Design review of a minibinder against a BrnT family toxin

The starting design is a 68-residue minibinder that rests its first and third helices, along with a loop, against a BrnT family toxin from Enterobacterales. All structures and binding effects described here are computed predictions, not measurements.

Target sequence: MDICYDPDKDVKNRRKHGYSLADSALLDWDEMVVYEDNRQPFDEIRLIGLTYGLARLGNRIFSVCFTEHEEVYRIISLRLATRKEIQRYAET

Starting design: QEFKEEAKKFRQAIKEIRQLKEKVESEKEFAKRAKEIIERYGVPSVDMALVAYFIFKEFVEERKLKKQ

This is the structural model for those sequences.
């Protein structure tokens, strides 16, 4: 699995949430709860993943927005999960 | 994505907490054993505590449905 991202979005994500999009490499992608992001126009399918972050991510639950093409994940945003998202993770 | 030994500890803790639904009959025992599991695997965090709490709430709700 390979990860990529737009450097401009990486700067914005660091400013807004305090995480680099590169930090998504520290997520547990194998046990991720995934669903479609219904908040956006239909010009591409975006996915939301909920999972825990390893190492310096401190075992917190994260929400990652991404697209997938041929096993390459393009990361759009990365932030800590909200309480409702943690509940969703736990109930799945 | 690269797996690390740390990821295995977190996954195993969650798996054992989910299995408690089948091993315990009281809310107090569930909470006690879930805390022991988290401590044994060395994966405490605020979010891990919330995950355990929501699994616990699901267990409580399932018991209420069985009593109907």
């Amino acid at each position: 699995m390979d990860i990529c991202y737009d450097p401009d979005k990486d700067v914005k994500n660091r400013r807004k949430h305090g995480y680099s999009l590169a930090d998504s490499a520290l997520l547990d992608w194998d046990e991720m709860v995934v669903y479609e992001d219904n908040r956006q126009p239909f010009d591409e399918i975006r996915l939301i993943g909920l999972t825990y972050g390893l190492a310096r991510l401190g075992n917190r639950i994260f929400s990652v927005c991404f697209t997938e093409h041929e096993e390459v994940y393009r990361i759009i945003s990365l932030r800590l999960a909200t309480r409702k998202e943690i509940q969703r993770y736990a109930e799945t | 994505q690269e797996f690390k030994e740390e990821a295995k500890k977190f996954r195993q803790a969650i798996k054992e907490i989910r299995q408690l639904k089948e091993k315990v009959e009281s809310e107090k025992e569930f909470a006690k054993r879930a805390k022991e599991i988290i401590e044994r695997y060395g994966v405490p965090s605020v979010d891990m505590a919330l995950v355990a709490y929501f699994i616990f709430k699901e267990f409580v709700e399932e018991r209420k449905l069985k009593k109907q």

On binder helix 1, Glu6, Ala7 and Phe10 cover a patch formed by target Tyr52, Leu54, Ala55 and Asn59, while Arg11 makes salt bridges with target Asp28 and Asp30. Farther along, binder Ile14 lies against target Tyr89, and binder Arg18 hydrogen-bonds to the backbone of target Tyr89 and Ala90.

Ser45, in the binder loop, hydrogen-bonds to the backbone of target Asn59. On binder helix 3, Asp47 pairs with target Arg60, and Leu50, Val51 and Phe54 line the target helix that includes Arg83, Ile86 and Ala90. Each mutant is built on and compared with the parent, meaning the best design so far.

The predicted affinity of p.Gln1Glu/p.Arg18Trp is compromised. Binder Gln1 has no stable contact to lose, whereas Arg18 bonds to the target backbone, a role that a bulky, rigid indole would probably fill poorly. The mutant cannot be placed reliably on the target, however, so neither substitution can be singled out. The starting design remains the parent.

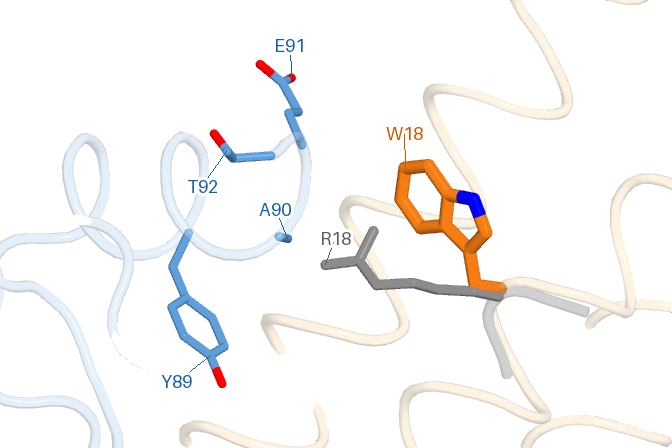
Binder p.Arg18Trp, with the old side chain in gray, the new one in orange, and target Tyr89, Ala90, Glu91 and Thr92 in blue. Only one of the repeated predictions is pictured each time, with dashes for its possible hydrogen bonds; some don't hold up in repeat predictions, and the text doesn't count them.

The pair p.Arg11Gln/p.Ile55Thr is expected to weaken the complex greatly. Glutamine lacks the positive charge that binder Arg11 offers target Asp28 and Asp30, and threonine puts a smaller, polar group where binder Ile55 grazes target Ala90. Lost salt bridges are a plausible cause, but no dependable bound structure emerges to support that reading. Both substitutions are dropped.

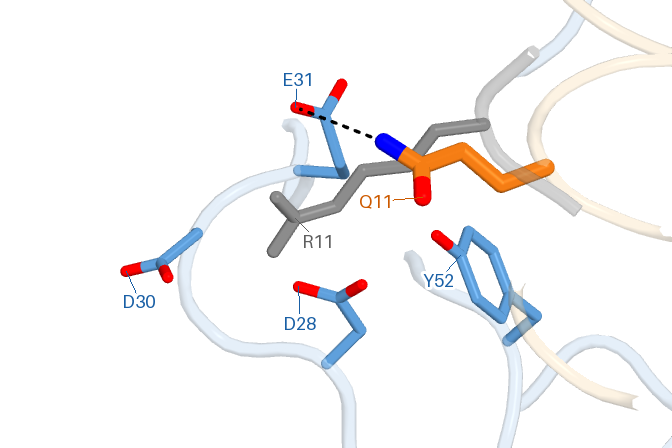
Binder p.Arg11Gln beside target Asp28, Asp30, Glu31 and Tyr52.

Predicted affinity after p.Phe10Leu/p.Glu58His stands far above that of the parent. Binder Leu10 keeps the contacts that phenylalanine makes with target Tyr52 and Asn59, and binder Ile14 shifts from target Tyr89 to Tyr52. Binder His58 settles against target Glu91, which the glutamate only brushes. Relief of repulsion between acidic side chains may help, as may an easier fit for leucine, but their contributions cannot be separated. This mutant becomes the parent.

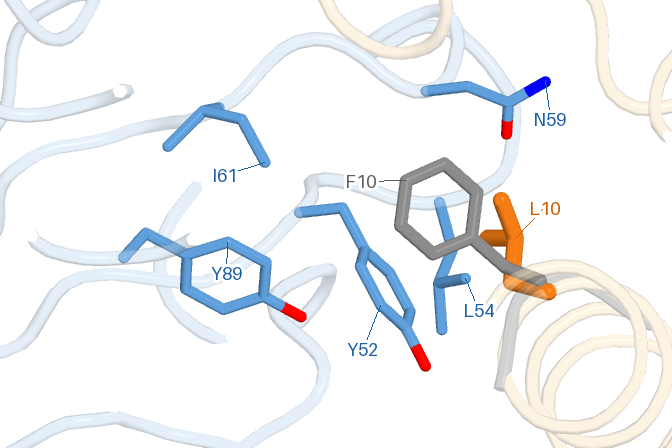
Binder p.Phe10Leu among target Tyr52, Leu54, Asn59, Ile61 and Tyr89.

In the prediction, the p.Phe3Glu mutant looks like neither a better nor a worse binder than the parent. Binder Phe3 lies on target Leu26 and Ala55, while the glutamate leans on target Leu54 instead. In this parent, the exchange of contacts seems to cost little. Phe3 stays.

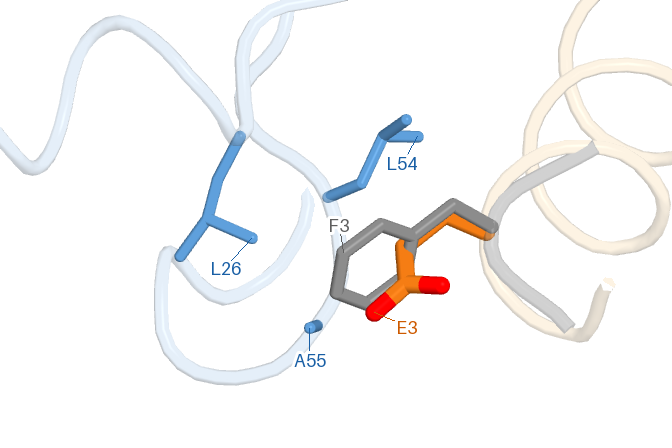
Binder p.Phe3Glu with target Leu26, Leu54 and Ala55.

For p.Lys8Arg/p.Ser45Thr, the model expects binding to fall. Binder position 8 makes no lasting contact as either lysine or arginine. Binder Thr45 still touches target Asn59 but loses the hydrogen bond to its backbone, which points tentatively to the loop substitution. Neither change is kept.

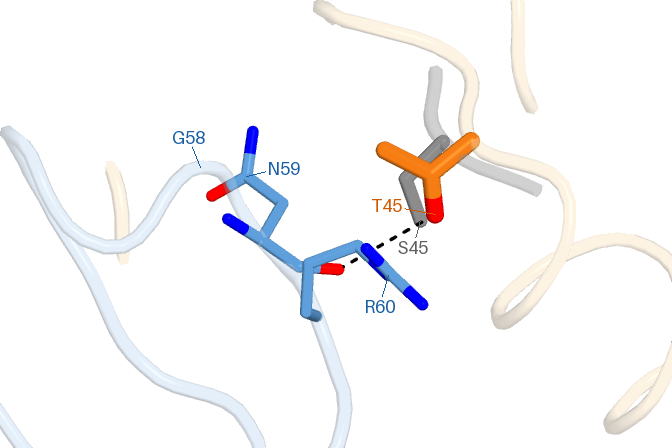
Binder p.Ser45Thr next to target Gly58, Asn59 and Arg60.

With p.Ser45Thr alone, predicted affinity is reduced. The hydrogen bond to target Asn59 again disappears, so threonine does harm without any change at binder position 8. It retains a hydroxyl, but its extra methyl group may be awkward to fit so near the target backbone. The parent keeps Ser45.

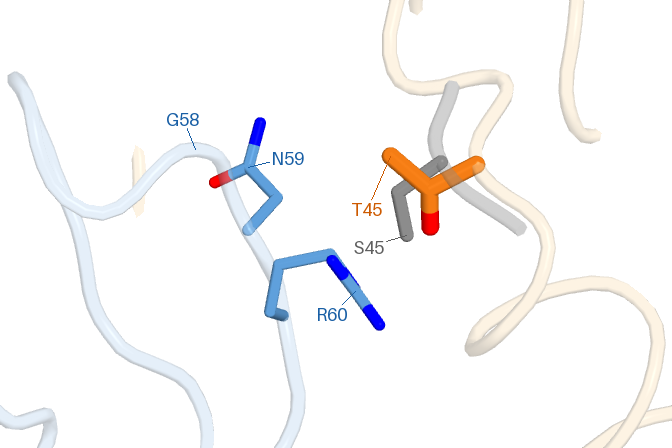
Binder p.Ser45Thr facing target Gly58, Asn59 and Arg60.

The substitution p.Ala7Leu is expected to strengthen the complex. Binder Ala7 touches only target Leu54, and the longer leucine also reaches target Asp28. Binder Phe3 trades target Ala55 for Leu54, binder Leu10 joins it there, and binder Met48 gains contact with target Tyr52. The benefit probably comes from a more complete nonpolar cluster around target Leu54. Leu7 is carried forward with Leu10 and His58 in the new parent.

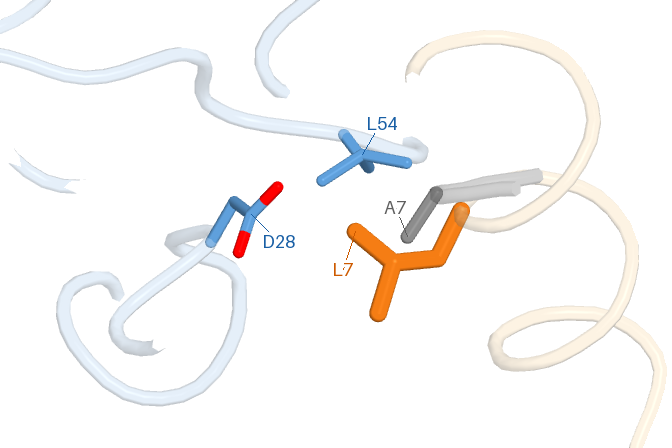
Binder p.Ala7Leu with target Asp28 and Leu54.

Computed affinity after p.Ile14Gln/p.Phe54Leu stands far below that of the parent. Binder Ile14 rests on target Tyr52, and the ring of binder Phe54 spans target Arg83, Ile86 and Gln87. A polar glutamine and a smaller leucine could loosen the packing of both helices, but the mutant has no trustworthy docked arrangement to show which matters. It is set aside.

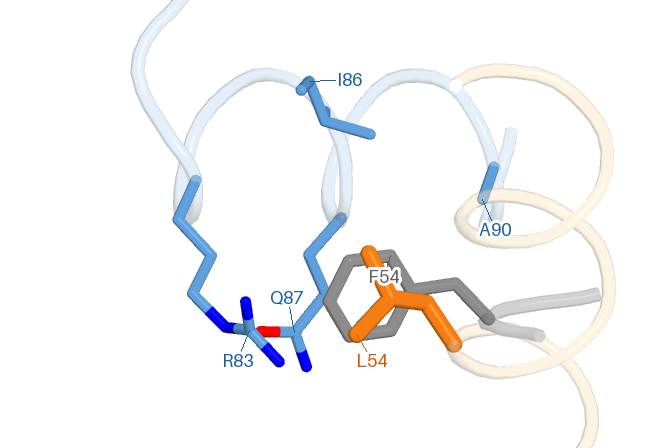
Binder p.Phe54Leu alongside target Arg83, Ile86, Gln87 and Ala90.

Built on the Leu7 parent, the p.Phe3Glu mutant is modelled as a much worse binder. Binder Phe3 now sits against target Leu26 and Leu54, whereas glutamate only skims them and target Ala55. Binder Leu10 also loses target Leu54. The same substitution is neutral alongside Ala7, which suggests that the ring becomes important once it belongs to the nonpolar cluster. Phe3 is retained.

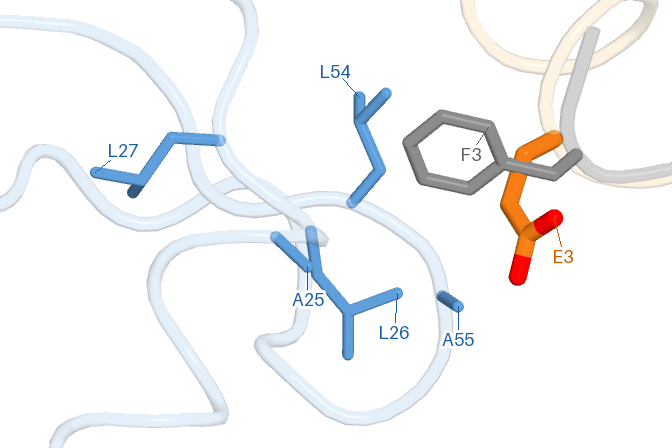
Binder p.Phe3Glu near target Ala25, Leu26, Leu27, Leu54 and Ala55.

For p.Ser45Thr on this parent, the model expects binding to drop. Here threonine keeps the hydrogen bond to target Asn59 and also touches target Arg60, while binder Leu50 loses target Arg83. A missing hydrogen bond therefore cannot be the general explanation for threonine's cost. Extra bulk disturbing how the loop and helix 3 sit would fit both backgrounds. Serine stays.

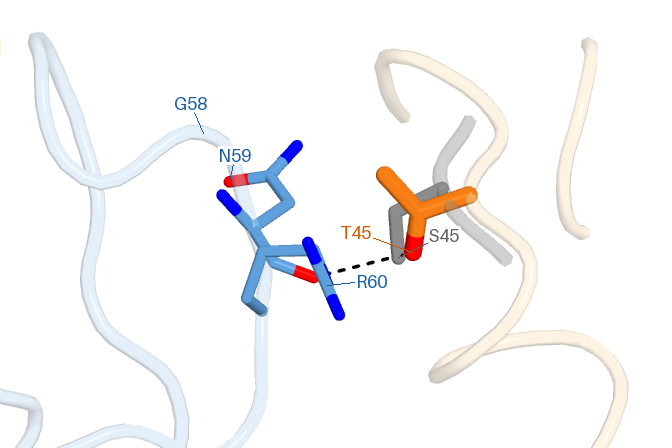
Binder p.Ser45Thr and the target stretch Gly58, Asn59 and Arg60.

The predicted affinity of p.Glu6Asn/p.His58Tyr is severely compromised. Binder Glu6 lies along target Leu54 and hydrogen-bonds to the backbone of target Ala55, while binder His58 meets target Glu91. Asparagine may be too short for the first role, or tyrosine too large for the second. With no credible bound geometry, the cause remains open, and the parent is unchanged.

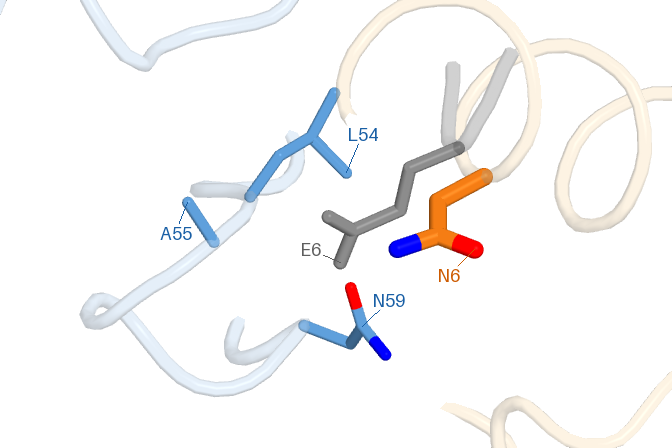
Binder p.Glu6Asn with target Leu54, Ala55 and Asn59.

Together, p.Phe3Glu/p.Ser45Thr are expected to weaken the complex sharply. Binder Glu3 touches target Ala55 in place of Leu26 and Leu54, and binder Glu6 and Leu10 both come away from target Leu54. Binder Thr45 keeps its hydrogen bond to target Asn59 and binder Glu6 gains one to the same residue, but these apparently cannot make up for the dispersed cluster. The mutant is discarded.

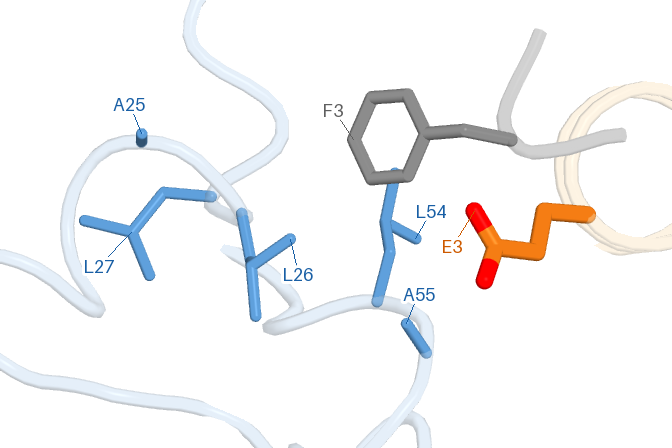
Binder p.Phe3Glu shown with target Ala25, Leu26, Leu27, Leu54 and Ala55.

Modelled affinity after p.Ser45Asn falls far short of the parent's. Asparagine preserves both the packing and the backbone hydrogen bond at target Asn59, so the contacts do not explain the loss. Taken with threonine, the result suggests a site with little room for anything larger than serine, which is kept.

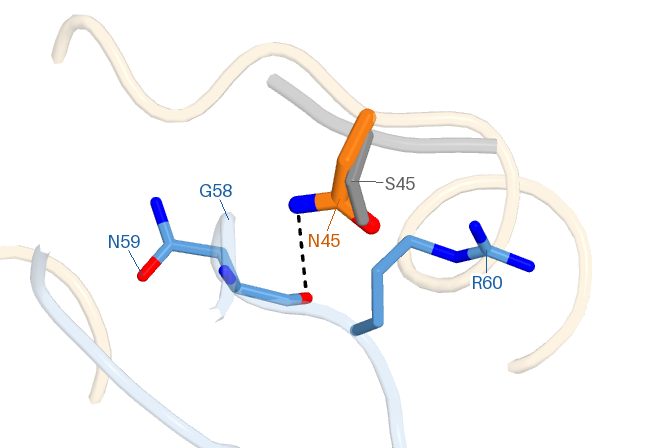
Binder p.Ser45Asn beside target Gly58, Asn59 and Arg60.

The p.Phe3Glu/p.Leu10Gln mutant is predicted to be a far poorer binder than the parent. Binder Glu3 keeps target Leu54, loses target Leu26 and forms a salt bridge with target Arg56. Binder Gln10 stays on target Tyr52 and hydrogen-bonds to target Asn59 and the Gly53 backbone, but leaves target Leu54. Binder Leu50 also parts from target Arg83. The new polar bonds probably fail to repay the lost nonpolar packing and the cost of stripping water from polar groups. Neither substitution is adopted.

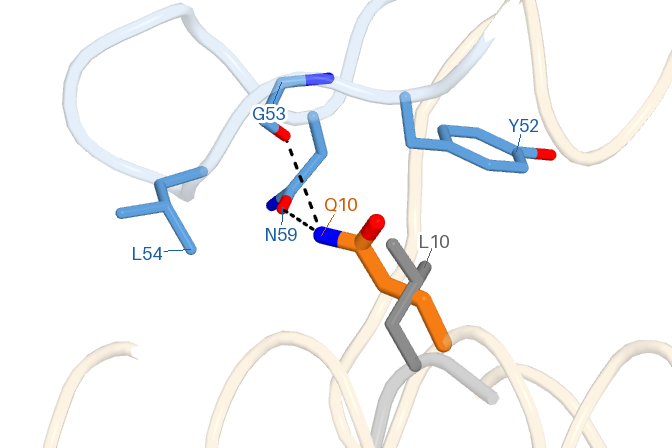
Binder p.Leu10Gln among target Tyr52, Gly53, Leu54 and Asn59.

For p.Phe3Glu/p.Val24Ala, the model expects binding to fall steeply. The mutant's position on the target is too uncertain to read contacts from. Binder Val24 lies in a loop with no persistent target contact, and p.Phe3Glu alone is very costly on this parent, so losing the ring could account for the result. The effect of alanine is unknown, and the parent stands.

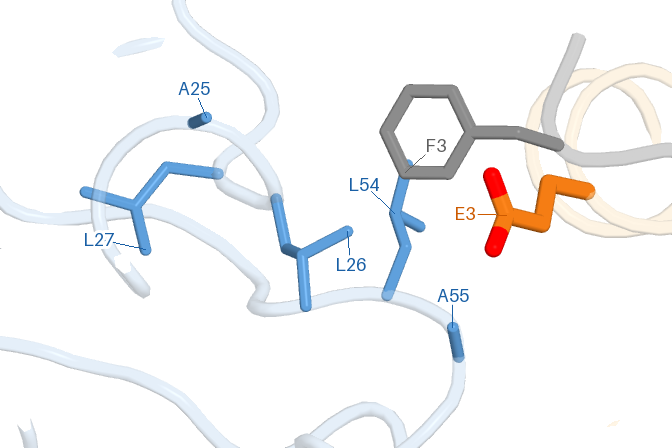
Binder p.Phe3Glu opposite target Ala25, Leu26, Leu27, Leu54 and Ala55.

With p.Lys4Arg, predicted affinity is essentially unaltered. Binder position 4 is on helix 1, but neither side chain engages the target consistently, and the positive charge is conserved. The substitution is not carried forward.

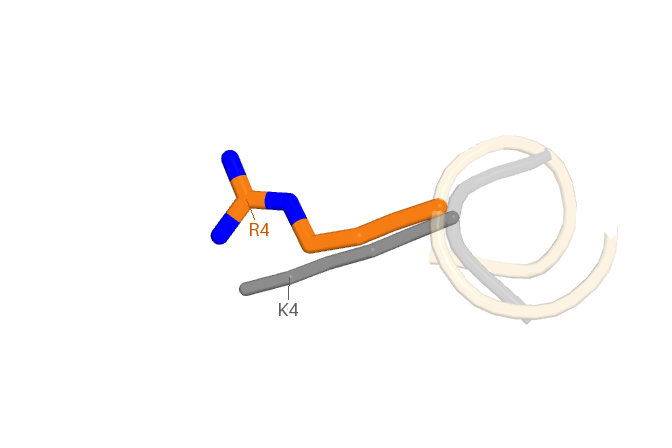
Binder p.Lys4Arg, with no target residue close enough to be drawn.

The best design overall is p.Ala7Leu/p.Phe10Leu/p.Glu58His. It is predicted to bind far better than the starting design, and its interface is modelled with confidence.

Final design: QEFKEELKKLRQAIKEIRQLKEKVESEKEFAKRAKEIIERYGVPSVDMALVAYFIFKHFVEERKLKKQ

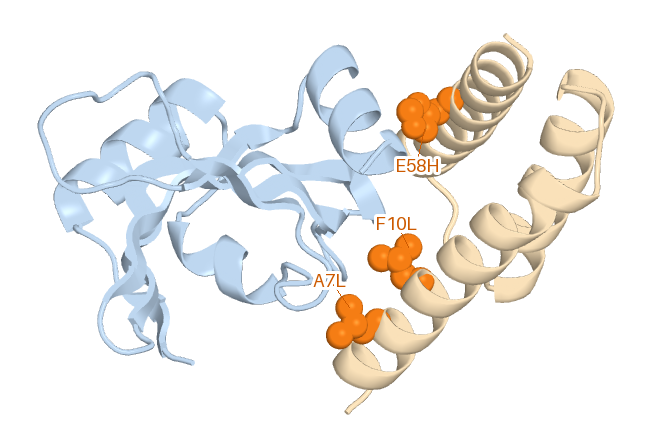
The whole final complex, with the target in pale blue, the binder in pale orange, and the side chains that differ from the start as orange spheres.

The predictions favor a nonpolar cluster around target Leu54, built from binder Phe3, Leu7 and Leu10 and flanked by Glu6, with binder Ile14 and Met48 against target Tyr52. Leu7 is the only substitution with a benefit shown in isolation, while Leu10 and His58, the latter facing target Glu91, are supported as a pair. The favored design also keeps a positive Arg11 at target Asp28 and Asp30, a negative Asp47 at target Arg60, and Arg18 as a hydrogen-bond donor to the backbone of target Ala90. Nonpolar binder Leu50, Val51, Phe54 and Ile55 cover the target helix from Arg83 to Ala90, though none of these charged or helix-covering residues is tested alone.

At binder position 45, the predictions favor a small serine over threonine or asparagine. They also argue against glutamate at position 3 once Leu7 is present, and against trading the cluster's nonpolar side chains for polar ones, even when the trade adds hydrogen bonds or a salt bridge.